The target is large ribosomal subunit protein eL13 from Sulfurisphaera tokodaii.

Target sequence, whose residues carry no prefix: MVEPIVKRPHYRFEIRKKDTKIGKGFSLKELKESGFSVQEAKKLRVRIDKRRKTSYPENVEVLKKLKEQLQQKKQAQ

Starting antibody Fv, with heavy (H:) and light (L:) chains each numbered sequentially: VH: QVQLVQSGAEVKKPGSSVKVSCKASGYTDTNYDLSWVRQAPGQGLEWIGGIITGIDLINYNAKFQGRVTITVDKSTTTAYMELSSLRSEDTAVYFCARGSEGLFPGLMDVWGQGTTVTVSS VL: DIQMTQSPSSLSASVGDRVTITCKASQSISYFLAWYQQKPGKAPKFLIYAASNRASGVPDRFSGSGSGTDFTLTISSLQPEDFATYFCQQMLLLSATFGQGTKLEIK

Predicted starting complex, target first:
Amino acid sequence: MVEPIVKRPHYRFEIRKKDTKIGKGFSLKELKESGFSVQEAKKLRVRIDKRRKTSYPENVEVLKKLKEQLQQKKQAQ
Amino acid sequence: QVQLVQSGAEVKKPGSSVKVSCKASGYTDTNYDLSWVRQAPGQGLEWIGGIITGIDLINYNAKFQGRVTITVDKSTTTAYMELSSLRSEDTAVYFCARGSEGLFPGLMDVWGQGTTVTVSS
Amino acid sequence: DIQMTQSPSSLSASVGDRVTITCKASQSISYFLAWYQQKPGKAPKFLIYAASNRASGVPDRFSGSGSGTDFTLTISSLQPEDFATYFCQQMLLLSATFGQGTKLEIK
Repeated sequence: MVEPIVKRPHYRFEIRKKDTKIGKGFSLKELKESGFSVQEAKKLRVRIDKRRKTSYPENVEVLKKLKEQLQQKKQAQ
Repeated sequence: QVQLVQSGAEVKKPGSSVKVSCKASGYTDTNYDLSWVRQAPGQGLEWIGGIITGIDLINYNAKFQGRVTITVDKSTTTAYMELSSLRSEDTAVYFCARGSEGLFPGLMDVWGQGTTVTVSS
Repeated sequence: DIQMTQSPSSLSASVGDRVTITCKASQSISYFLAWYQQKPGKAPKFLIYAASNRASGVPDRFSGSGSGTDFTLTISSLQPEDFATYFCQQMLLLSATFGQGTKLEIK
């Protein structure tokens, strides 16, 4: 069991979350939650940050919207 | 490192067509997005259409649907935009633009020098 | 289809002034907005992506903010080379939509 005496990790995590929301790209977790594969993202030139482990709801929502648009455009094409 | 070089200025009569080329250099991958954007004298930027080569998707602004054709010759890394049934209001500078940085396909961080197309009788 | 509306259409300012330009989307685009600078006779120059991220080489006097529908480009201390037209662009959809532009002139 981990001793929970350190609140500083939570505070640092909160600061990093604000500072790195989209930063270098979408996280692998965000891609998975939106239904994107890494290969699909690369074909679209969507940046991927393989080191970021967070998942921001706004990033997932944007990726879902992009996937819906791609499906609609491919059907119309 | 990445450059987009466009074909030269064109003077056209109403009713004719124009085909503008956009040659890319410095690229090492075949997947890219490229857009065509025009700007009439004293006016803002207007997106004409674009291509995402990695998924073979071409998308046009509805305003130009039926008059514009975007093609790519991958062997020469050259994109083309052809606009038919030209009118005087098609007089503009035509740009090609491509994403080489950014997070999404629609970003335009590299621009060609522009091609002036003048439509006059 | 998303419409992008910029304000003001033009403004005059002096070197050293703080300048603010706004861009409004007709529906939410989260933070997926880009800003471009264009000088007469030149192609647009990429400034900012994802509402607030400066492109490489862009001076730190340029800053962007906002999310959802309301976005702002700020130049904290205007320099002579900053007199240009500025455009916002939604970068969410596969079809690009630009604002009508804001012309920044020297007073």

All structures and effects on binding described here are computed, not measured.

## Step 1: Across the heavy-chain loops

H:N31D + H:L57I + H:L103I makes the design less likely to bind, by the model. H:D31 keeps the backbone hydrogen bond to R45, and H:I57 stays against K73. In CDR-H3, H:L103 lies on I22 and R47, whereas the isoleucine spreads over I22, G23, G25 and F26 and pairs its backbone with that of R47. R45 trades its salt bridge with H:D29 for one with H:E101. No single mutation can be blamed, and the start remains the current lead.

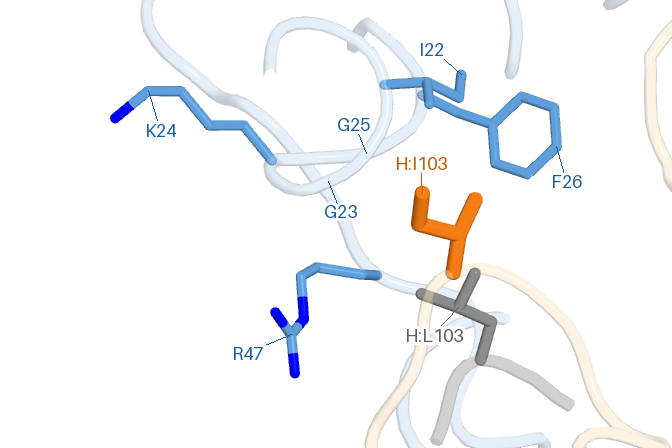
H:L103I, with the old side chain gray, the new one orange and target residues I22 to F26 and R47 blue. These views use one predicted model apiece and draw its polar contacts as dashes; only those that persist from model to model count as bonds in the text.

## Step 2: Valine in CDR-L3

L:L94V leaves the predicted chance of binding about the same. The shorter side chain lets go of K73 but keeps Q69 and L70, adding a backbone hydrogen bond to Q69. The pose shifts and R45 loses its salt bridges to H:D29 and H:D33, perhaps offset by new packing at I22 and V46.

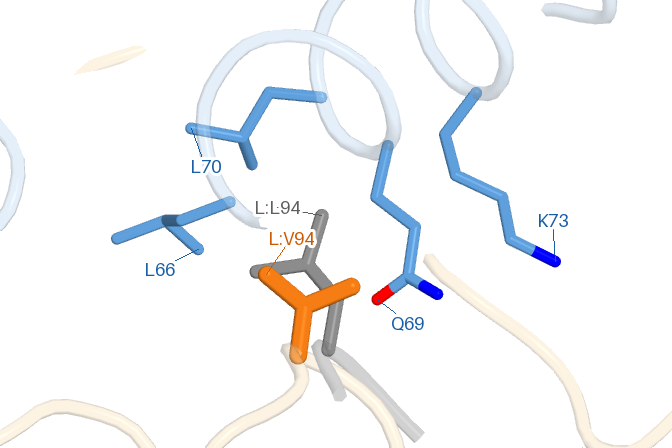
L:L94V beside L66, Q69, L70 and K73.

## Step 3: Tyrosine for a glycine

With H:G102Y, the model finds binding about as likely as before. The glycine's backbone hydrogen bond to R47 gives way to backbone pairing with M1 and V2 in a shifted pose. Reaching the target's N-terminus seems to bring no net benefit.

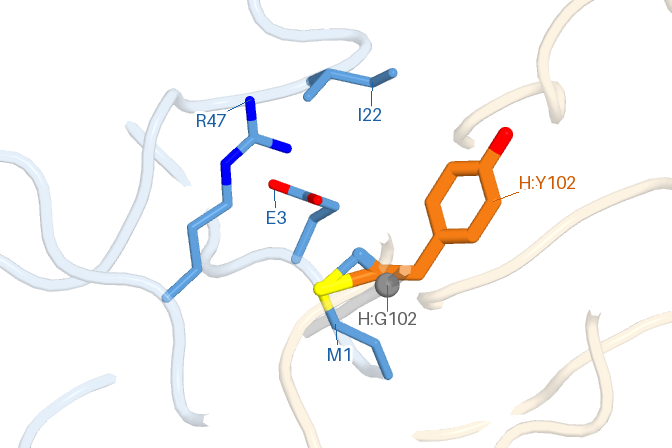
H:G102Y with M1, E3, I22 and R47.

## Step 4: CDR-H2, CDR-H3 and CDR-L3

H:D56T + H:G102Q + L:L93Y is predicted to be less likely to bind. H:Q102 lies along R45 and R47, and L:Y93 meets Q69 as the leucine does. H:T56, however, loses the aspartate's backbone hydrogen bond to Q77, a possible cost that cannot be separated from the other changes.

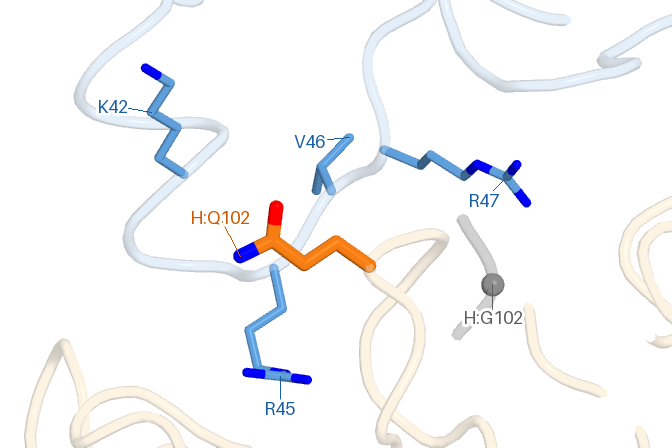
H:G102Q near K42, R45, V46 and R47, with the old binder superposed on the new pose.

## Step 5: An isomer and a proline

H:I52L + H:E101P lowers the modelled likelihood of binding. H:I52 rests on L44, which the differently branched leucine only grazes. Neither residue at H:101 makes much contact, but the pose moves, H:L103 leaves I22 and R47, and H:F104 leaves F26. Proline's constrained backbone may be reshaping CDR-H3.

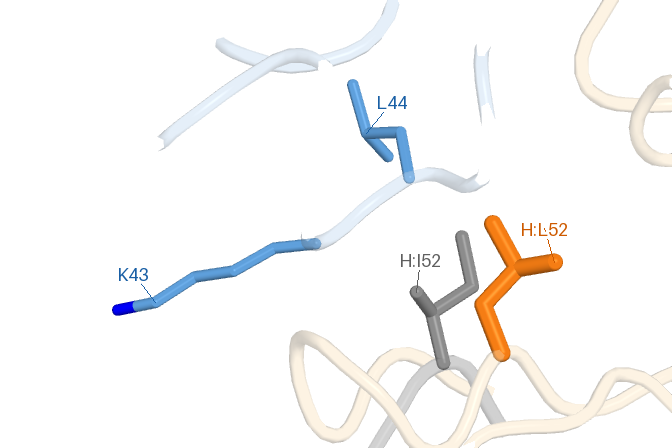
H:I52L next to K43 and L44.

## Step 6: Polar groups in CDR-H3

After H:S100D + H:F104Y + H:P105K, the design is far less likely to bind, by the model. In the current lead, H:F104 sits against F26, H:P105 is near L44 and V46, and H:S100 skirts R45. The variant cannot be placed reliably, so I can only infer that a hydroxyl and new charges suit this largely hydrophobic patch poorly.

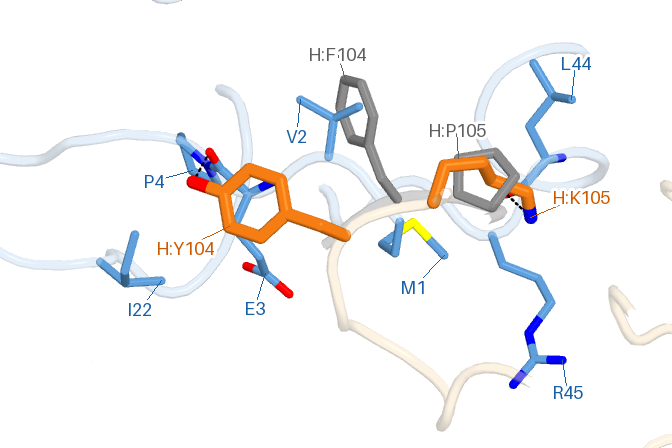
H:F104Y and H:P105K with M1 to P4, I22, L44 and R45.

## Step 7: Aspartate in CDR-H1

On its own, H:N31D makes binding more likely in the model, and this variant becomes the current lead. The asparagine's backbone hydrogen bond to R45 is replaced by only glancing contact with K43 and R45, so direct contacts do not explain the gain. A negative charge near these basic residues plausibly helps at a distance. The loss in step 1 now points toward the other mutations there.

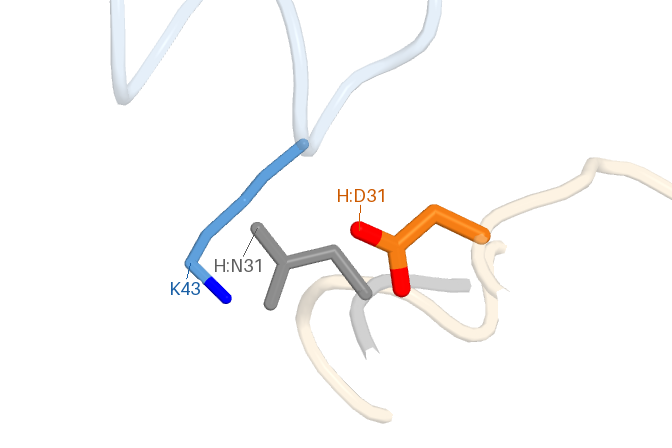
H:N31D near K43.

## Step 8: Proline alone

H:E101P leaves the design far less likely to bind, as predicted. In the current lead, H:E101 makes a backbone hydrogen bond to R47; with proline, no dependable pose emerges. Proline removes an amide hydrogen, backbone freedom and a negative charge beside the target's arginines, and any of these could matter.

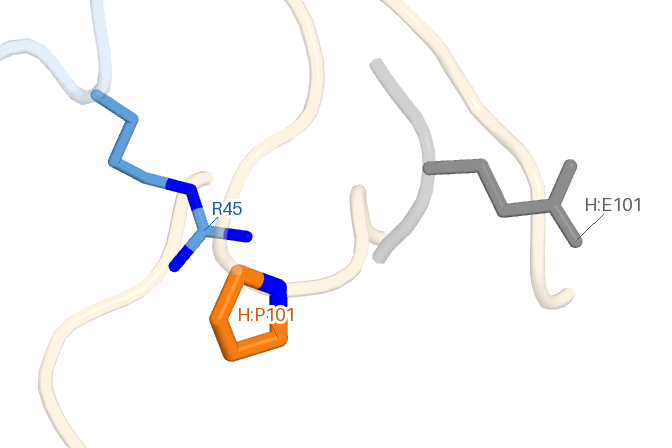
H:E101P near R45, with the old binder overlaid on the new pose.

## Step 9: More bulk in CDR-H3

For H:G102A + H:P105L, the computed chance of binding falls sharply. The alanine stays at the fringe of R47, while the leucine presses against L44 and L66, where the proline only skims L44 to V46. In the light chain, L:Y31 loses its hydrogen bond to N59 and L:L94 its backbone bond to Q69. The extra bulk may disturb how the two chains seat together.

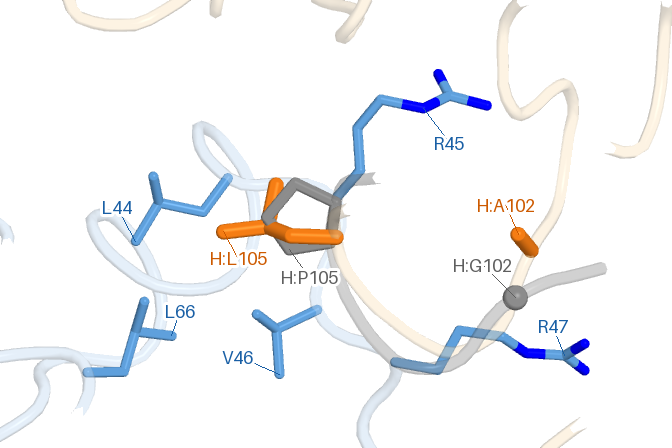
H:P105L and H:G102A with L44 to R47 and L66.

## Step 10: Leucine in CDR-L2

L:A50L makes no real difference to the predicted likelihood of binding. Alanine and leucine both merely brush I22, which suggests that this position is too peripheral for extra hydrophobic surface to count.

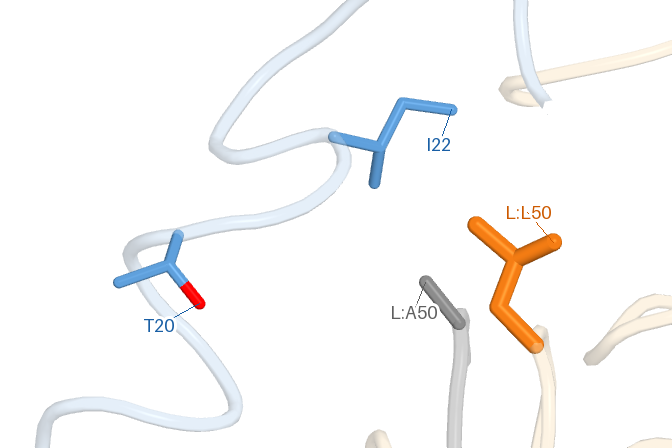
L:A50L beside T20 and I22.

## Step 11: Two tryptophans

The model rates H:D33W + L:L92W less likely to bind. L:W92 keeps V62 and adds K65. H:W33 replaces an acid near R45, touching M1 and hydrogen bonding to the L44 backbone. The pose shifts and H:L103 comes away from I22 and R47, so accommodating the large rings may cost more than they return.

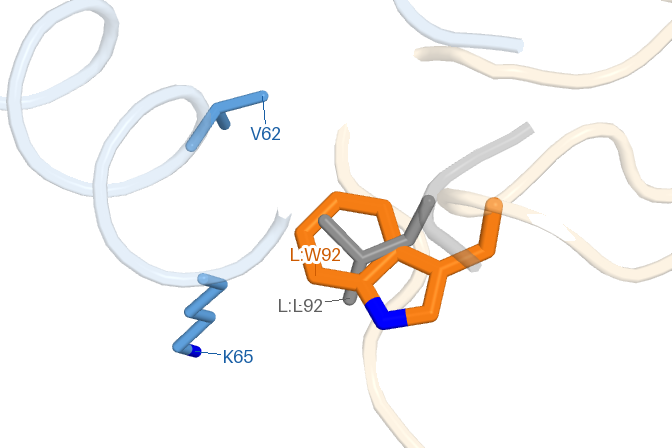
L:L92W with V62 and K65.

## Step 12: CDR-H3, CDR-L1 and CDR-L2

H:D109A + L:S30Y + L:N53S is more likely to bind, by the model, and all three mutations join the current lead. L:S30 hardly reaches E58, but the tyrosine lies along the target helix over E58, E61, V62 and K65. Its ring suits the valine and the aliphatic stems of those charged side chains. Neither H:A109 nor L:S53 holds a steady contact, making the tyrosine the likeliest contributor, though it is not tested alone.

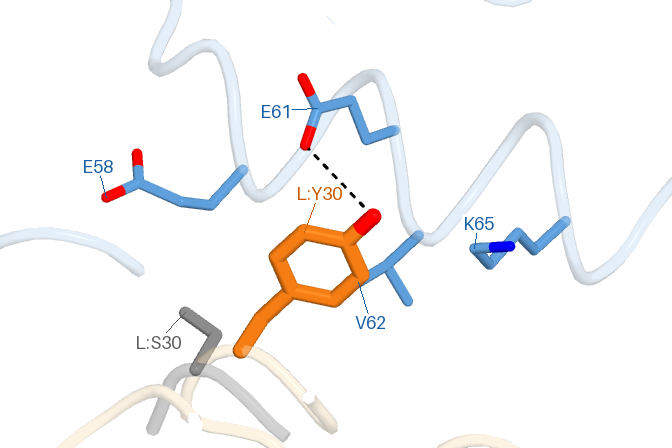
L:S30Y alongside E58, E61, V62 and K65.

## Step 13: Proline with phenylalanine

With H:E101P + L:Y31F, predicted binding becomes less likely. L:F31 still covers K21 and I22 but has no hydroxyl to bond with N59. H:P101 sits closer to R45 than the glutamate does, while H:L103 loses R47. Every variant carrying this proline fares worse, so the hydroxyl's own worth is unclear.

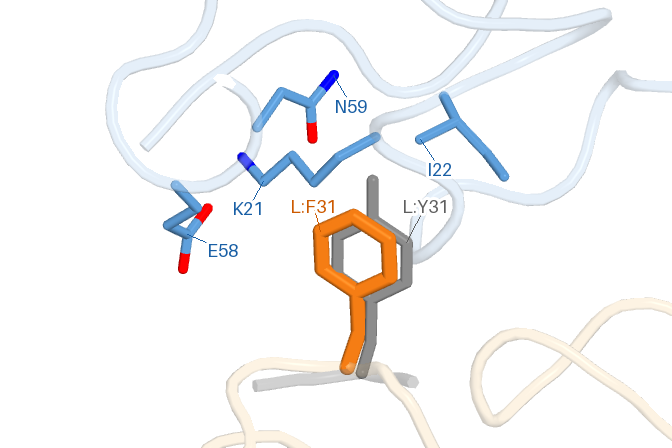
L:Y31F among K21, I22, E58 and N59.

## Step 14: Alanine in CDR-H3

H:S100A is about as likely to bind as the current lead, in the model. The serine has no lasting target contact and the alanine just reaches R45. H:L103 exchanges R47 for F26, and the serine hydroxyl appears dispensable.

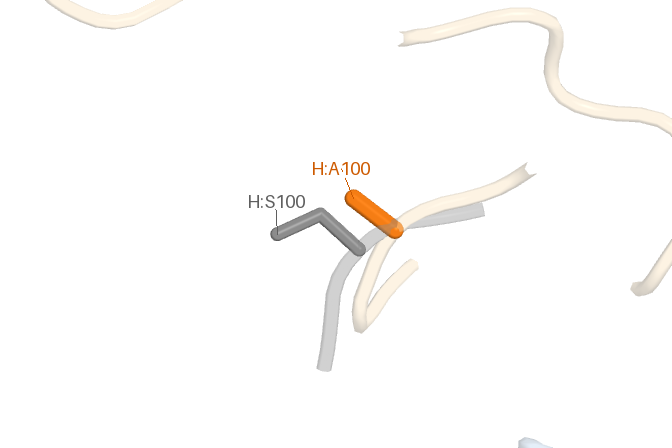
H:S100A, with no target residue near enough to draw.

## Step 15: Charges and a histidine

H:I52K + H:I55D + L:Y30H makes modelled binding far less likely. In the current lead, both isoleucines cover L44, H:I55 also meets K74, and L:Y30 lies on the helix. The variant has no trustworthy pose. Putting charges against L44 and shrinking the aromatic ring are both plausible causes.

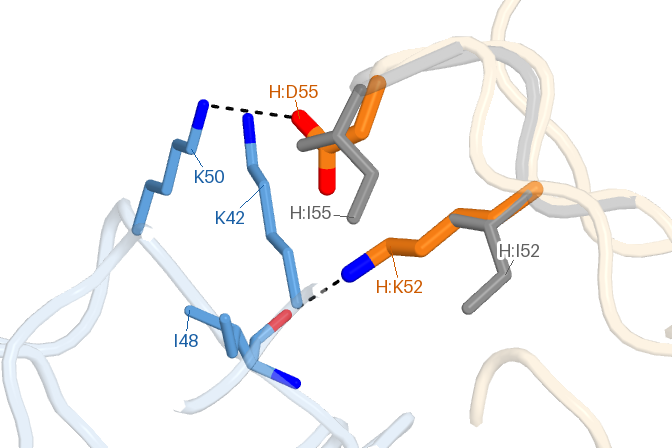
H:I55D and H:I52K with K42, I48 and K50, the old binder superposed on the new pose.

## Step 16: Isoleucine in CDR-H2

By itself, H:L57I is far less likely to bind, according to the model. The isoleucine keeps K73 and adds L70, but the pose shifts, separating H:I52 from L44 and loosening H:N59 against K73. Branching next to the backbone may fit this loop poorly, which would also agree with step 1.

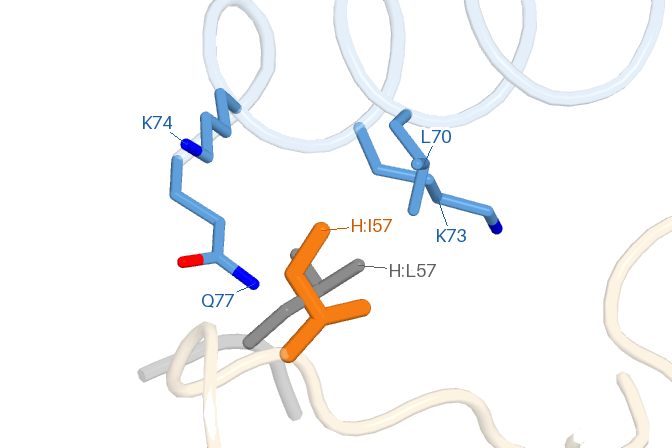
H:L57I with L70, K73, K74 and Q77.

## Step 17: One glycine out, another in

H:G54Q + H:S100G reduces the predicted chance of binding. The glutamine leans on K43, which H:G54 scarcely reaches, and H:G100 makes only faint contact with R45. Meanwhile H:I55 leaves L44, H:L103 leaves R47, and H:R98 comes near the like-charged R45. The contacts do not single out a cause; a long side chain at H:54 or a floppier CDR-H3 could be responsible.

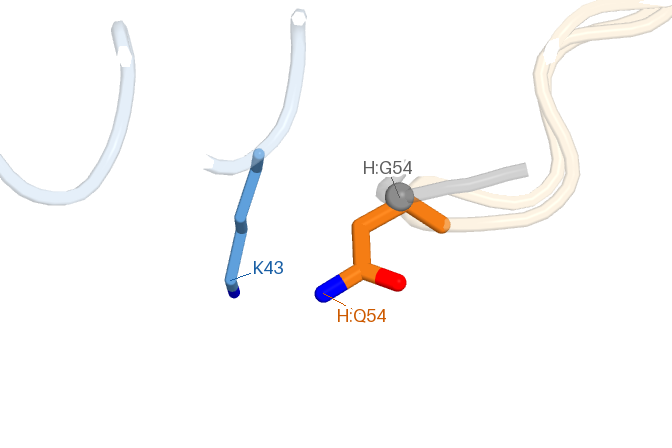
H:G54Q beside K43.

## Step 18: Serine and leucine

H:G54S + L:F32L makes the design more likely to bind, by the model, and both mutations are kept. H:S54 fits against K43 and hydrogen bonds to its backbone, a bond neither glycine nor glutamine makes. L:L32 keeps V62 while giving up the phenylalanine's contacts with I22 and F26. The serine's bond is an attractive explanation, but neither mutation is isolated. H:I55 and H:L103 lose the same contacts as in step 17, so those losses alone are unlikely to explain that result.

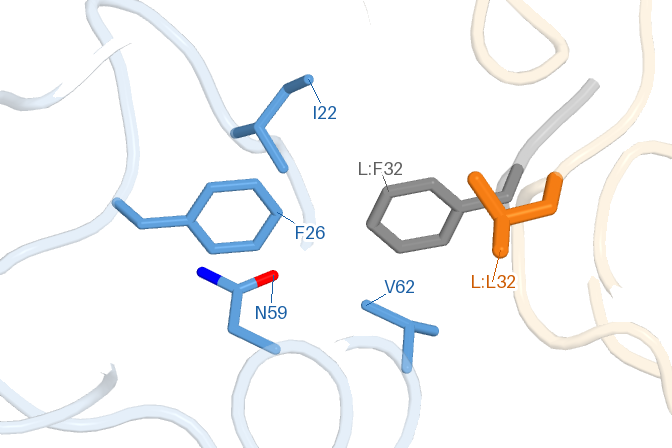
L:F32L with I22, F26, N59 and V62.

## The final design and what the target favors

The best design comes from step 18 and carries H:N31D + H:G54S + H:D109A + L:S30Y + L:F32L + L:N53S. By the model, it is far more likely to bind than the start, and its interface is confidently predicted.

Final sequence: VH: QVQLVQSGAEVKKPGSSVKVSCKASGYTDTDYDLSWVRQAPGQGLEWIGGIITSIDLINYNAKFQGRVTITVDKSTTTAYMELSSLRSEDTAVYFCARGSEGLFPGLMAVWGQGTTVTVSS VL: DIQMTQSPSSLSASVGDRVTITCKASQSIYYLLAWYQQKPGKAPKFLIYAASSRASGVPDRFSGSGSGTDFTLTISSLQPEDFATYFCQQMLLLSATFGQGTKLEIK

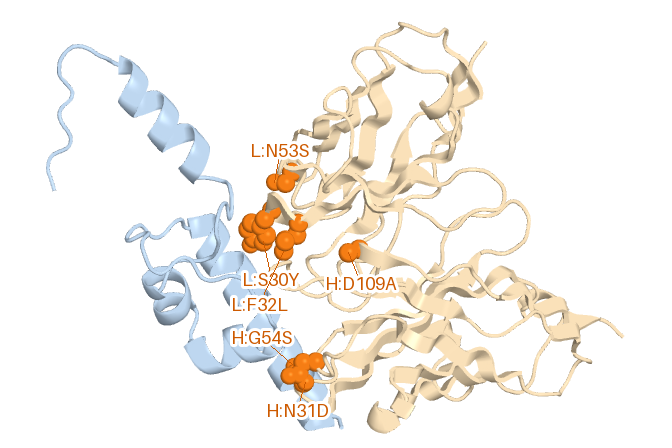
The whole final complex, with the target pale blue, the binder pale orange and side chains that differ from the start as orange spheres.

Around the basic stretch from K43 to R47, the predictions favor acidic side chains and backbone hydrogen bonds. H:D29 forms a salt bridge with R45, H:E101 lies against it, and H:G102 pairs with its backbone. Aspartate at H:31 is the only gain shown by a single mutation. A small polar residue at H:54 appears to suit K43.

The hydrophobic surfaces favor nonpolar partners of the right shape: H:I52 on L44, H:F104 on F26, V62 and L66, and H:P105 on V46 and L66. Along the helix from E58 onward, the favored design places tyrosines at L:30 and L:31, the latter bonding to N59, and leucines at L:32 and L:92 to L:94. At the far end, H:L57 and H:N59 hold K73 while the CDR-H2 backbone bonds to K74 and Q77.

The predictions argue most directly against proline at H:101 and isoleucine at H:57. On the evidence of combined mutations, they also disfavor charges facing L44 and V46, extra bulk at H:105, and the paired tryptophans at H:33 and L:92. Added local contact tends not to pay when it unseats the neighboring loops.